# Fitting a minibinder to a gamma-glutamylcyclotransferase family protein

How does a binder cover greasy side chains when charges of both signs lie among them? Burying nonpolar surface is favorable, but taking water from a charged group is costly unless a partner replaces it. That is the problem at this site on a gamma-glutamylcyclotransferase family protein from Rubinisphaera.

The target, possibly one domain of the protein: MADATTEYLFVYGTLKRGFCREIALSGQHFVAEVATQPEFHLVDCGSYPGLMRQQPGRSIRGELFAIQPRLWNKLDKIEGTDIGLYRRIPVQLLAPYDNLVVQTYEYLGNPASLRDCGDCWTKQKSG

The starting 73-residue minibinder: QYFFFFFNSPLEAIPGARFYVFMGGTPKKFAEEVLKNVPNLSEEIKEMLEEMKSFETKEELEKWVEEYKKKLQ

All structures and binding outcomes here are computed, and none has been measured. Each mutant is compared with the parent, meaning the best design so far. Residues belong to the binder unless marked as the target's.

## E12->A

Does binding get worse or better with E12->A? Far worse, the prediction says. E12, in the first helix, packs against target Y48 and hydrogen-bonds to it. Alanine cannot make that bond, and the mutant finds no reliable pose, suggesting that E12 is an anchor.

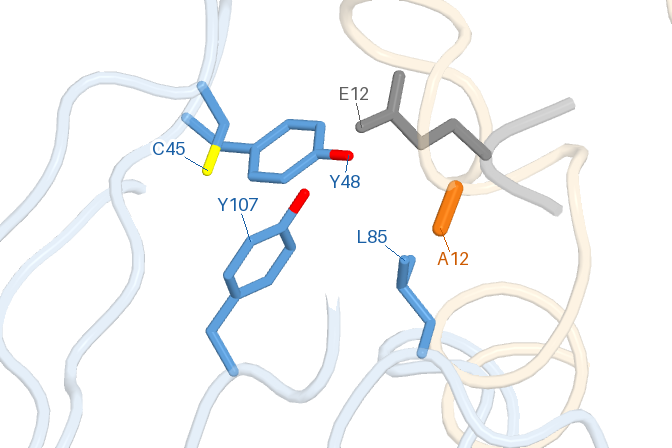
E12->A laid onto the parent's pose near target Y48, with the old side chain gray, the new one orange and target residues blue. The close-ups each come from a single predicted structure, whose polar contacts are dashed; a bond that most other predictions lack is treated as absent in the text.

## P15->M

Would P15->M hurt binding? No, it is predicted to be essentially neutral. Proline rests on target I83, whereas methionine reaches target Y48 and L85, and E62 now touches target K77. One nonpolar contact apparently substitutes for another. The parent stays.

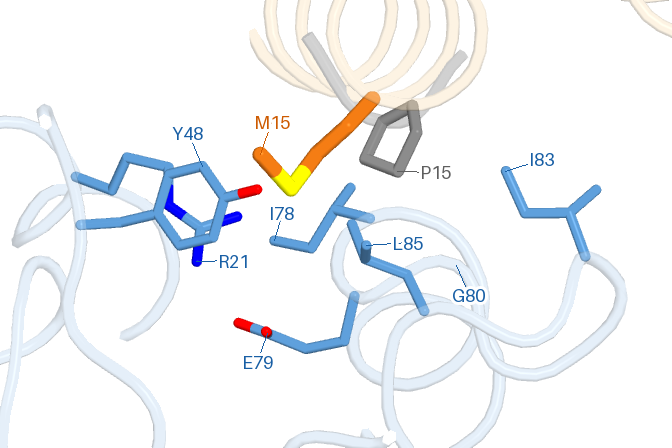
P15->M among target Y48, I83 and L85.

## F22->L

Is the F22->L mutant a weaker or stronger partner? Stronger, as modelled. Leucine keeps the ring's contact with target K74 but leaves target I23. Elsewhere, F6 meets target G46 and E62 forms a salt bridge with target K77, although R18 also nears that like charge. A smaller nonpolar group may let the helix settle better. This mutant becomes the parent.

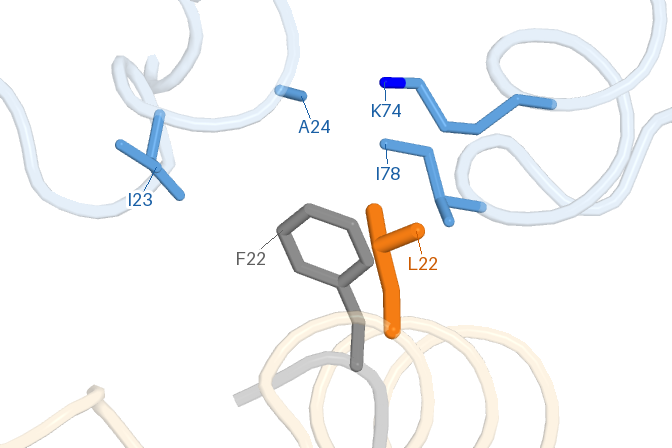
F22->L beside target I23 and K74.

## Q1->M + F4->L + F19->Y + K69->E

Would skipping Q1->M + F4->L + F19->Y + K69->E mean missing a better binder? No, predicted binding falls steeply. In the parent, Q1 touches target G127, F4 grazes target S47, F19 lies against target R21, I23 and I78, and K69 pairs with target D82. The mutant has no dependable pose. Placing an acid beside that aspartate is a plausible cause, though four swaps share the blame.

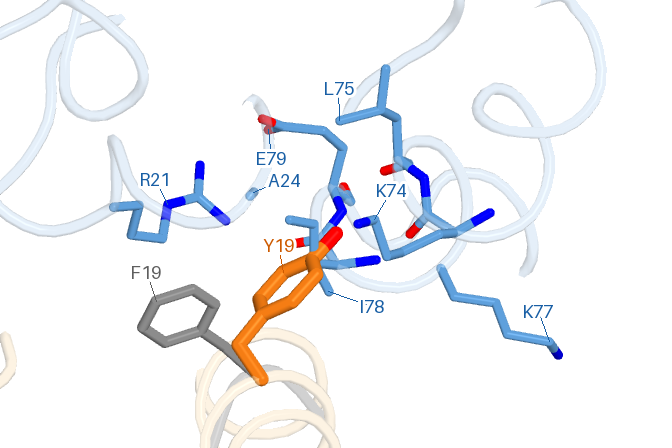
F19->Y laid onto the parent's pose near target R21 and I78.

## N8->T + M23->L + E62->S + L72->Y

Does N8->T + M23->L + E62->S + L72->Y raise, lower or preserve binding? It lowers computed binding sharply. Leucine 23 still meets target I23, but N8's hydrogen bond to the backbone of target C45 disappears, as do E62's salt bridge and L72's faint touch on target I83. F5 gains target C20 and S47 while F6 and K69 lose some packing. The missing polar links may matter most.

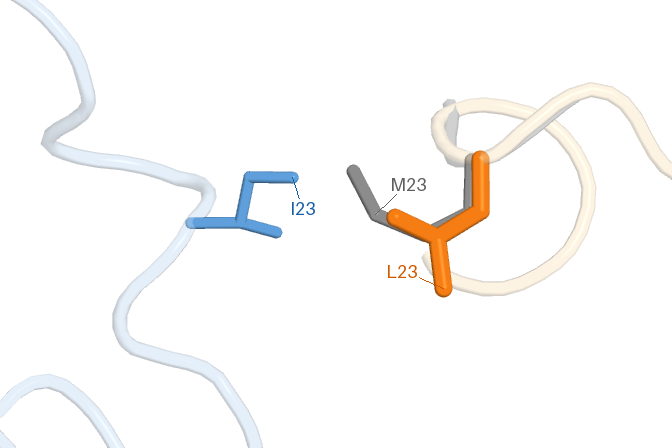
M23->L beside target I23.

## R18->D

Is it true that R18->D binds about as well as the parent? No, it is predicted to bind far worse. From the first helix, R18 hydrogen-bonds to the backbone of target K77 and forms a salt bridge with target D82. Aspartate is short, cannot donate that bond and would repel the target's acid, which probably explains why no credible pose emerges.

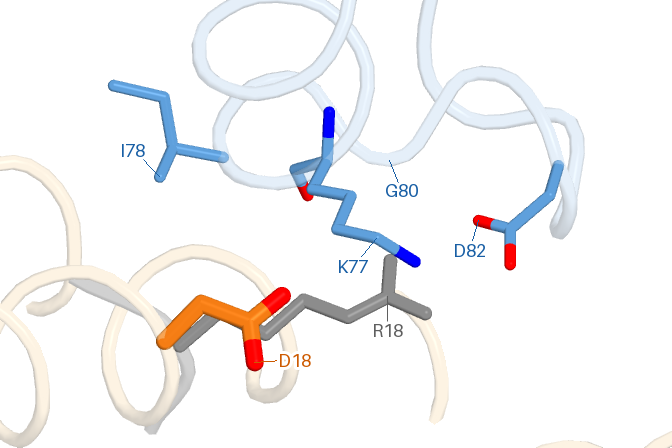
R18->D laid onto the parent's pose near target K77 and D82.

## L22->Y + V65->A

Which way does binding move with L22->Y + V65->A? Far downward, in the model. Tyrosine keeps the packing on target K74 and even adds a hydrogen bond, while alanine loses V65's light contact with target D82 and I83. The contacts hardly explain so large a drop. Restoring a bulky ring at 22 may contribute.

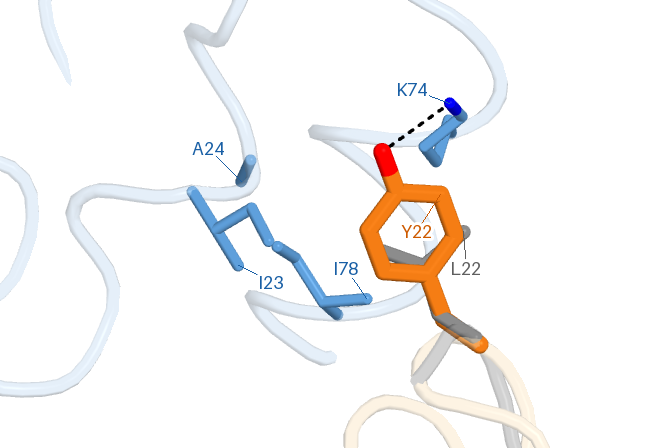
L22->Y beside target K74 and I78.

## I14->F

Does I14->F cost any binding? Yes, predicted binding suffers. Both side chains pack from the first helix onto target I83, so the contacts offer no explanation. Perhaps a flat ring fits there less snugly than a branched chain.

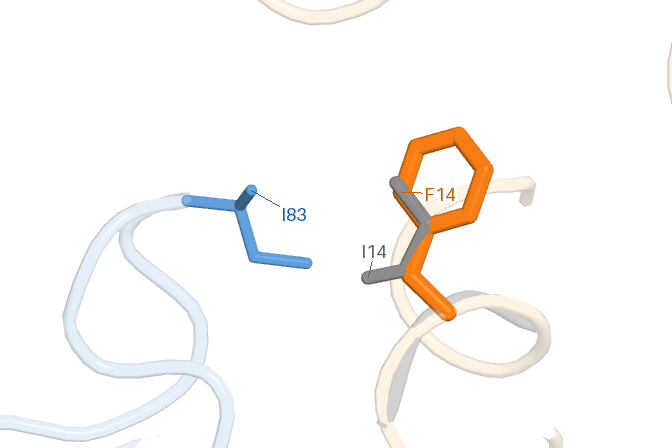
I14->F against target I83.

## F19->L

Does F19->L make a weaker or stronger partner? A much weaker one is predicted. Leucine retains target R21 and I78 but loses target I23, and F6 leaves target G46. The same swap that helps at 22 hurts here, probably because it takes the full ring to span all three residues.

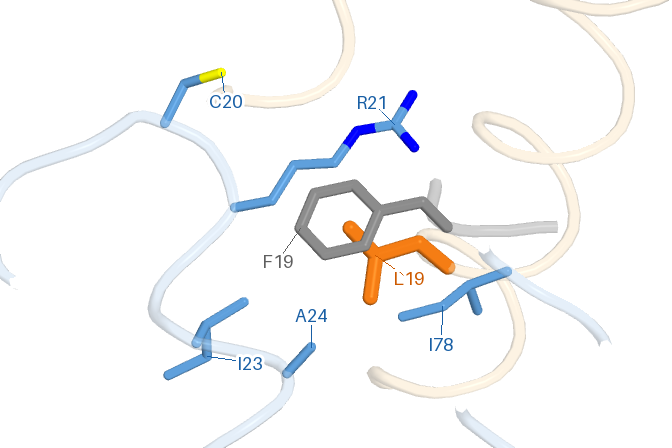
F19->L among target R21, I23 and I78.

## L11->S + E12->L + I14->L + K69->Y

If L11->S + E12->L + I14->L + K69->Y is set aside, is a better binder lost? No, expected binding plunges. L11, I14 and K69 all pack on target I83 in the parent. The mutant alters all three and removes the groups that bond to target Y48 and D82. No trustworthy pose remains, and no one swap can be singled out.

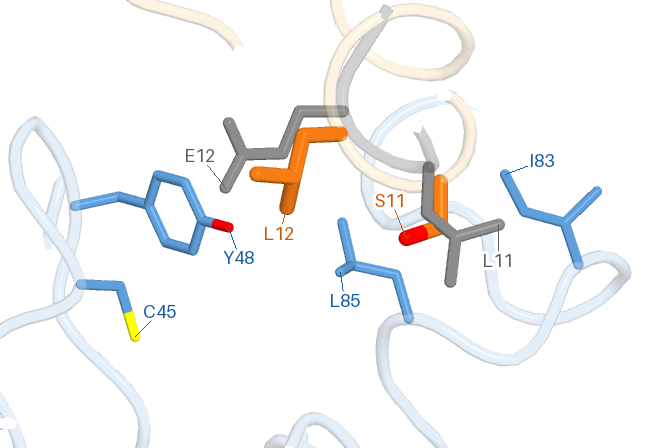
E12->L + L11->S laid onto the parent's pose near target Y48 and I83.

## F6->W + R18->Q

Is binding raised, lowered or preserved by F6->W + R18->Q? Greatly lowered, by prediction. F6, in the opening loop, packs on target G46 and makes a backbone hydrogen bond to target S47. Tryptophan might crowd that spot, and neutral glutamine cannot replace R18's salt bridge. Either could account for the unresolved pose.

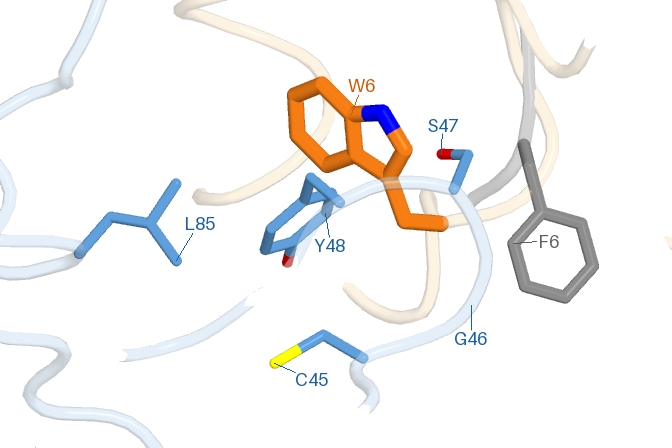
F6->W laid onto the parent's pose near target G46 and S47.

## F4->I + E62->S

True or false, F4->I + E62->S binds about like the parent? False, it is modelled to bind worse. Position 4 remains marginal, now brushing target R21 as well as S47. Serine gives up E62's salt bridge to target K77, the likelier cause, although it is never tested alone.

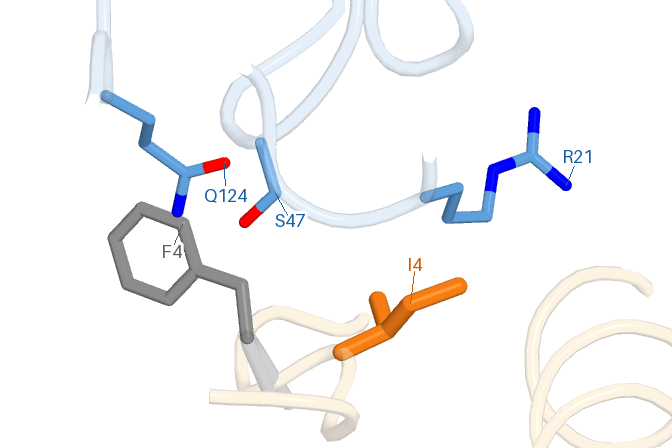
F4->I near target R21 and S47.

## K69->S

Is binding worse or better with K69->S? Worse, the model suggests. From the fourth helix, lysine covers target D82 and I83 with its hydrocarbon stem and pairs its charge with the aspartate. Serine merely skims target I83. F5 gains target S47 and E66 escapes repulsion from target D82, but these evidently do not compensate.

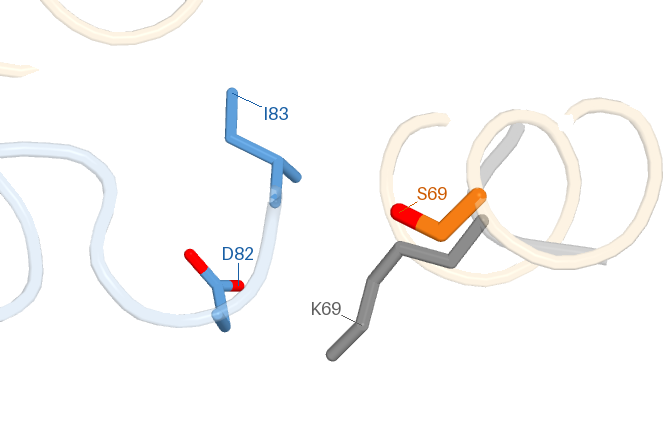
K69->S beside target D82 and I83.

## L11->M + M23->R

Would L11->M + M23->R harm binding? Yes, severely, as computed. L11 and M23 rest on target I83 and I23, respectively, and the mutant has no convincing pose. Methionine is a mild replacement, so arginine's charge against an isoleucine is the stronger suspect, though unproven.

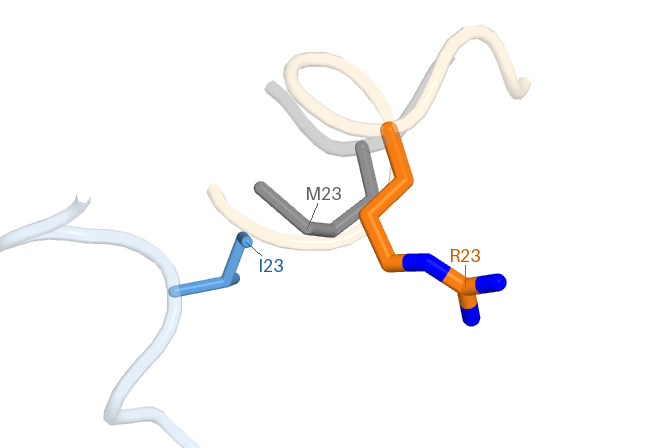
M23->R laid onto the parent's pose near target I23.

## F4->L + F6->I + L11->D + R18->K

Is F4->L + F6->I + L11->D + R18->K a weaker or stronger partner? Far weaker, in the prediction, with its placement uncertain. Two rings leave the loop beside target G46 and S47, and an acid replaces the leucine on target I83. Lysine keeps R18's charge but may not reach both target K77's backbone and target D82. These effects cannot be separated.

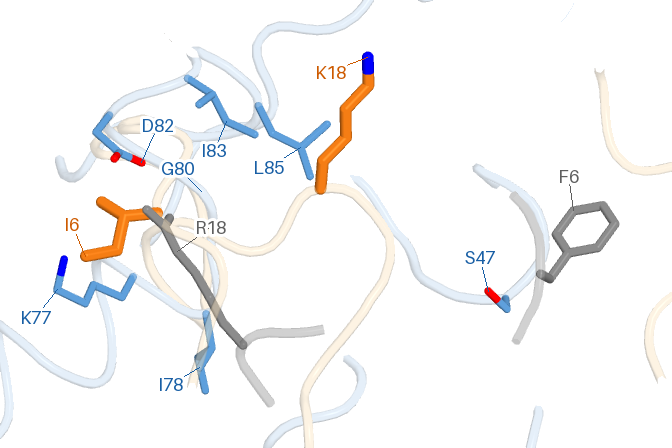
R18->K + F6->I laid onto the parent's pose near target S47, K77 and D82.

## F4->H + E12->V + F19->V + L22->E

Would passing over F4->H + E12->V + F19->V + L22->E forfeit a better binder? No, modelled binding drops heavily. E22 gains a salt bridge to target K74, but V12 cannot hydrogen-bond to target Y48 and V19 misses target I23. The pose shifts, and H4 and F6 lose touch with the target. The changes at 12 and 19 echo earlier losses and probably outweigh the new charge pair.

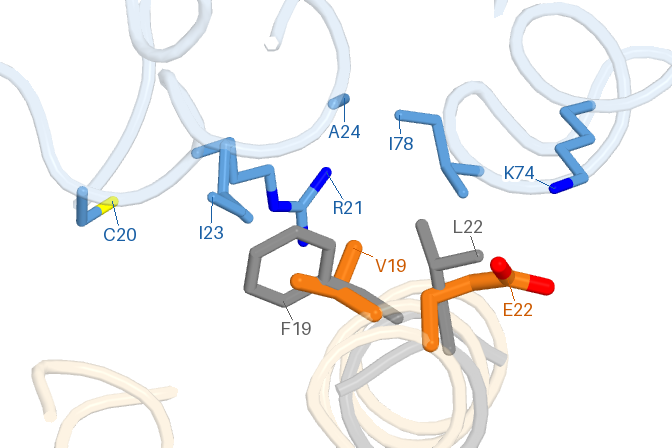
F19->V + L22->E among target R21, I23 and K74.

## L11->Q + K58->E

Does L11->Q + K58->E raise, lower or preserve binding? It raises predicted binding. Glutamine keeps target I83 and adds target L85. In the fourth helix, K58 has no lasting contact, whereas E58 forms a salt bridge with target K77. R18's repulsion from that lysine eases, and Y2 and F5 gain loop contacts as F6 loses its own. Better charge matching may help, but neither swap is isolated. Both pass into the new parent.

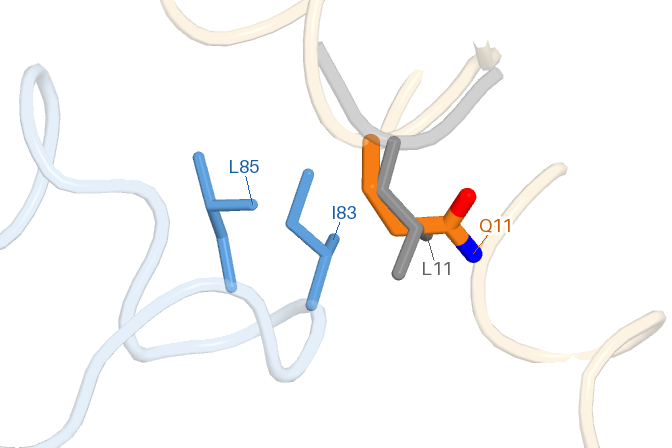
L11->Q beside target I83 and L85.

## R18->P + E58->Q

Do R18->P + E58->Q and the parent bind about equally? No, the mutant is expected to bind far worse, and it lacks a settled pose. The swaps remove salt bridges to target D82 and K77. Proline also forfeits R18's hydrogen bond and may distort the helix.

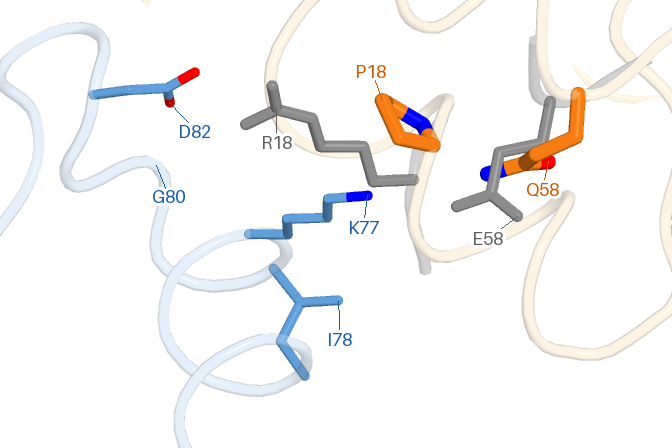
R18->P + E58->Q laid onto the parent's pose near target K77 and D82.

## Y2->L + F7->Y + M48->L + F55->L

Does binding get worse or better with Y2->L + F7->Y + M48->L + F55->L? Better, the prediction says. Y2's contact with target C20 goes, and none of the new side chains touches the target consistently. E62 gains packing on target K77 while Q11 leaves target I83. These contacts do not explain the gain, which might arise within the binder's own fold. All four swaps are kept.

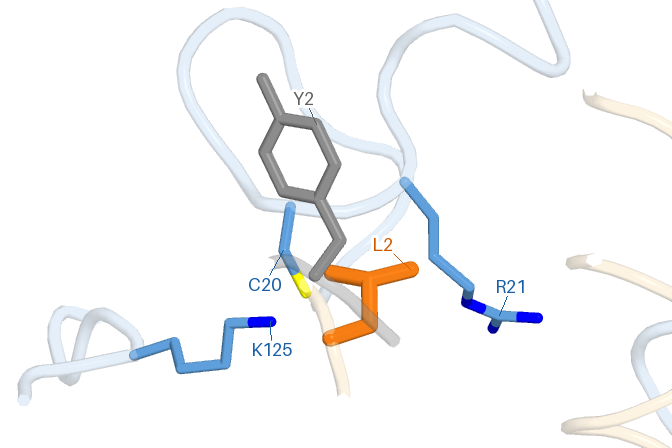
Y2->L near target C20, R21 and K125.

## The overall best design

The best design carries Y2->L + F7->Y + L11->Q + F22->L + M48->L + F55->L + K58->E. It is predicted to bind far better than the start, through a confidently modelled interface.

Its sequence: QLFFFFYNSPQEAIPGARFYVLMGGTPKKFAEEVLKNVPNLSEEIKELLEEMKSLETEEELEKWVEEYKKKLQ

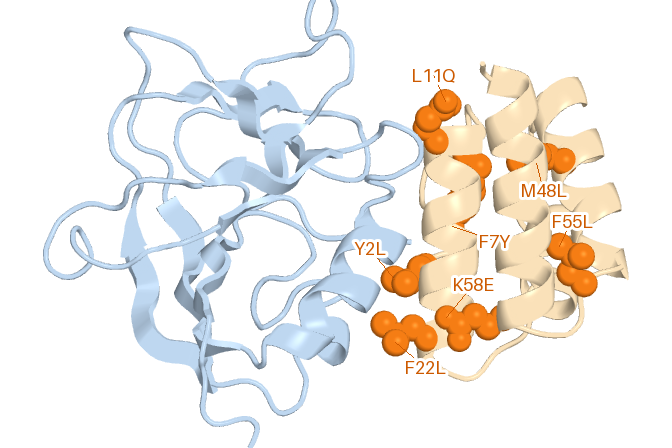
The final complex, with the target pale blue, the binder pale orange and side chains that differ from the start as orange spheres.

## What this target wants

The predictions favor a first helix with polar anchors and closely fitted nonpolar groups. Its anchors are glutamate at 12 for target Y48 and arginine at 18 for target D82 and the backbone of target K77. Phenylalanine at 19 spans target R21, I23 and I78, isoleucine suits 14 against target I83, and leucine suits 22 against target A24, K74 and I78. Position 15 accepts proline or methionine.

On the fourth helix, lysine at 69 is favored for target D82 and I83. Evidence is weaker for an uncharged residue at 23, for the loop rings at 4 to 6, and for acids near target K77, whose salt bridges do not persist in the final model.

The predictions argue against shortening 12, 19 or 69, reversing the charge at 18, and placing rings at 14 or 22.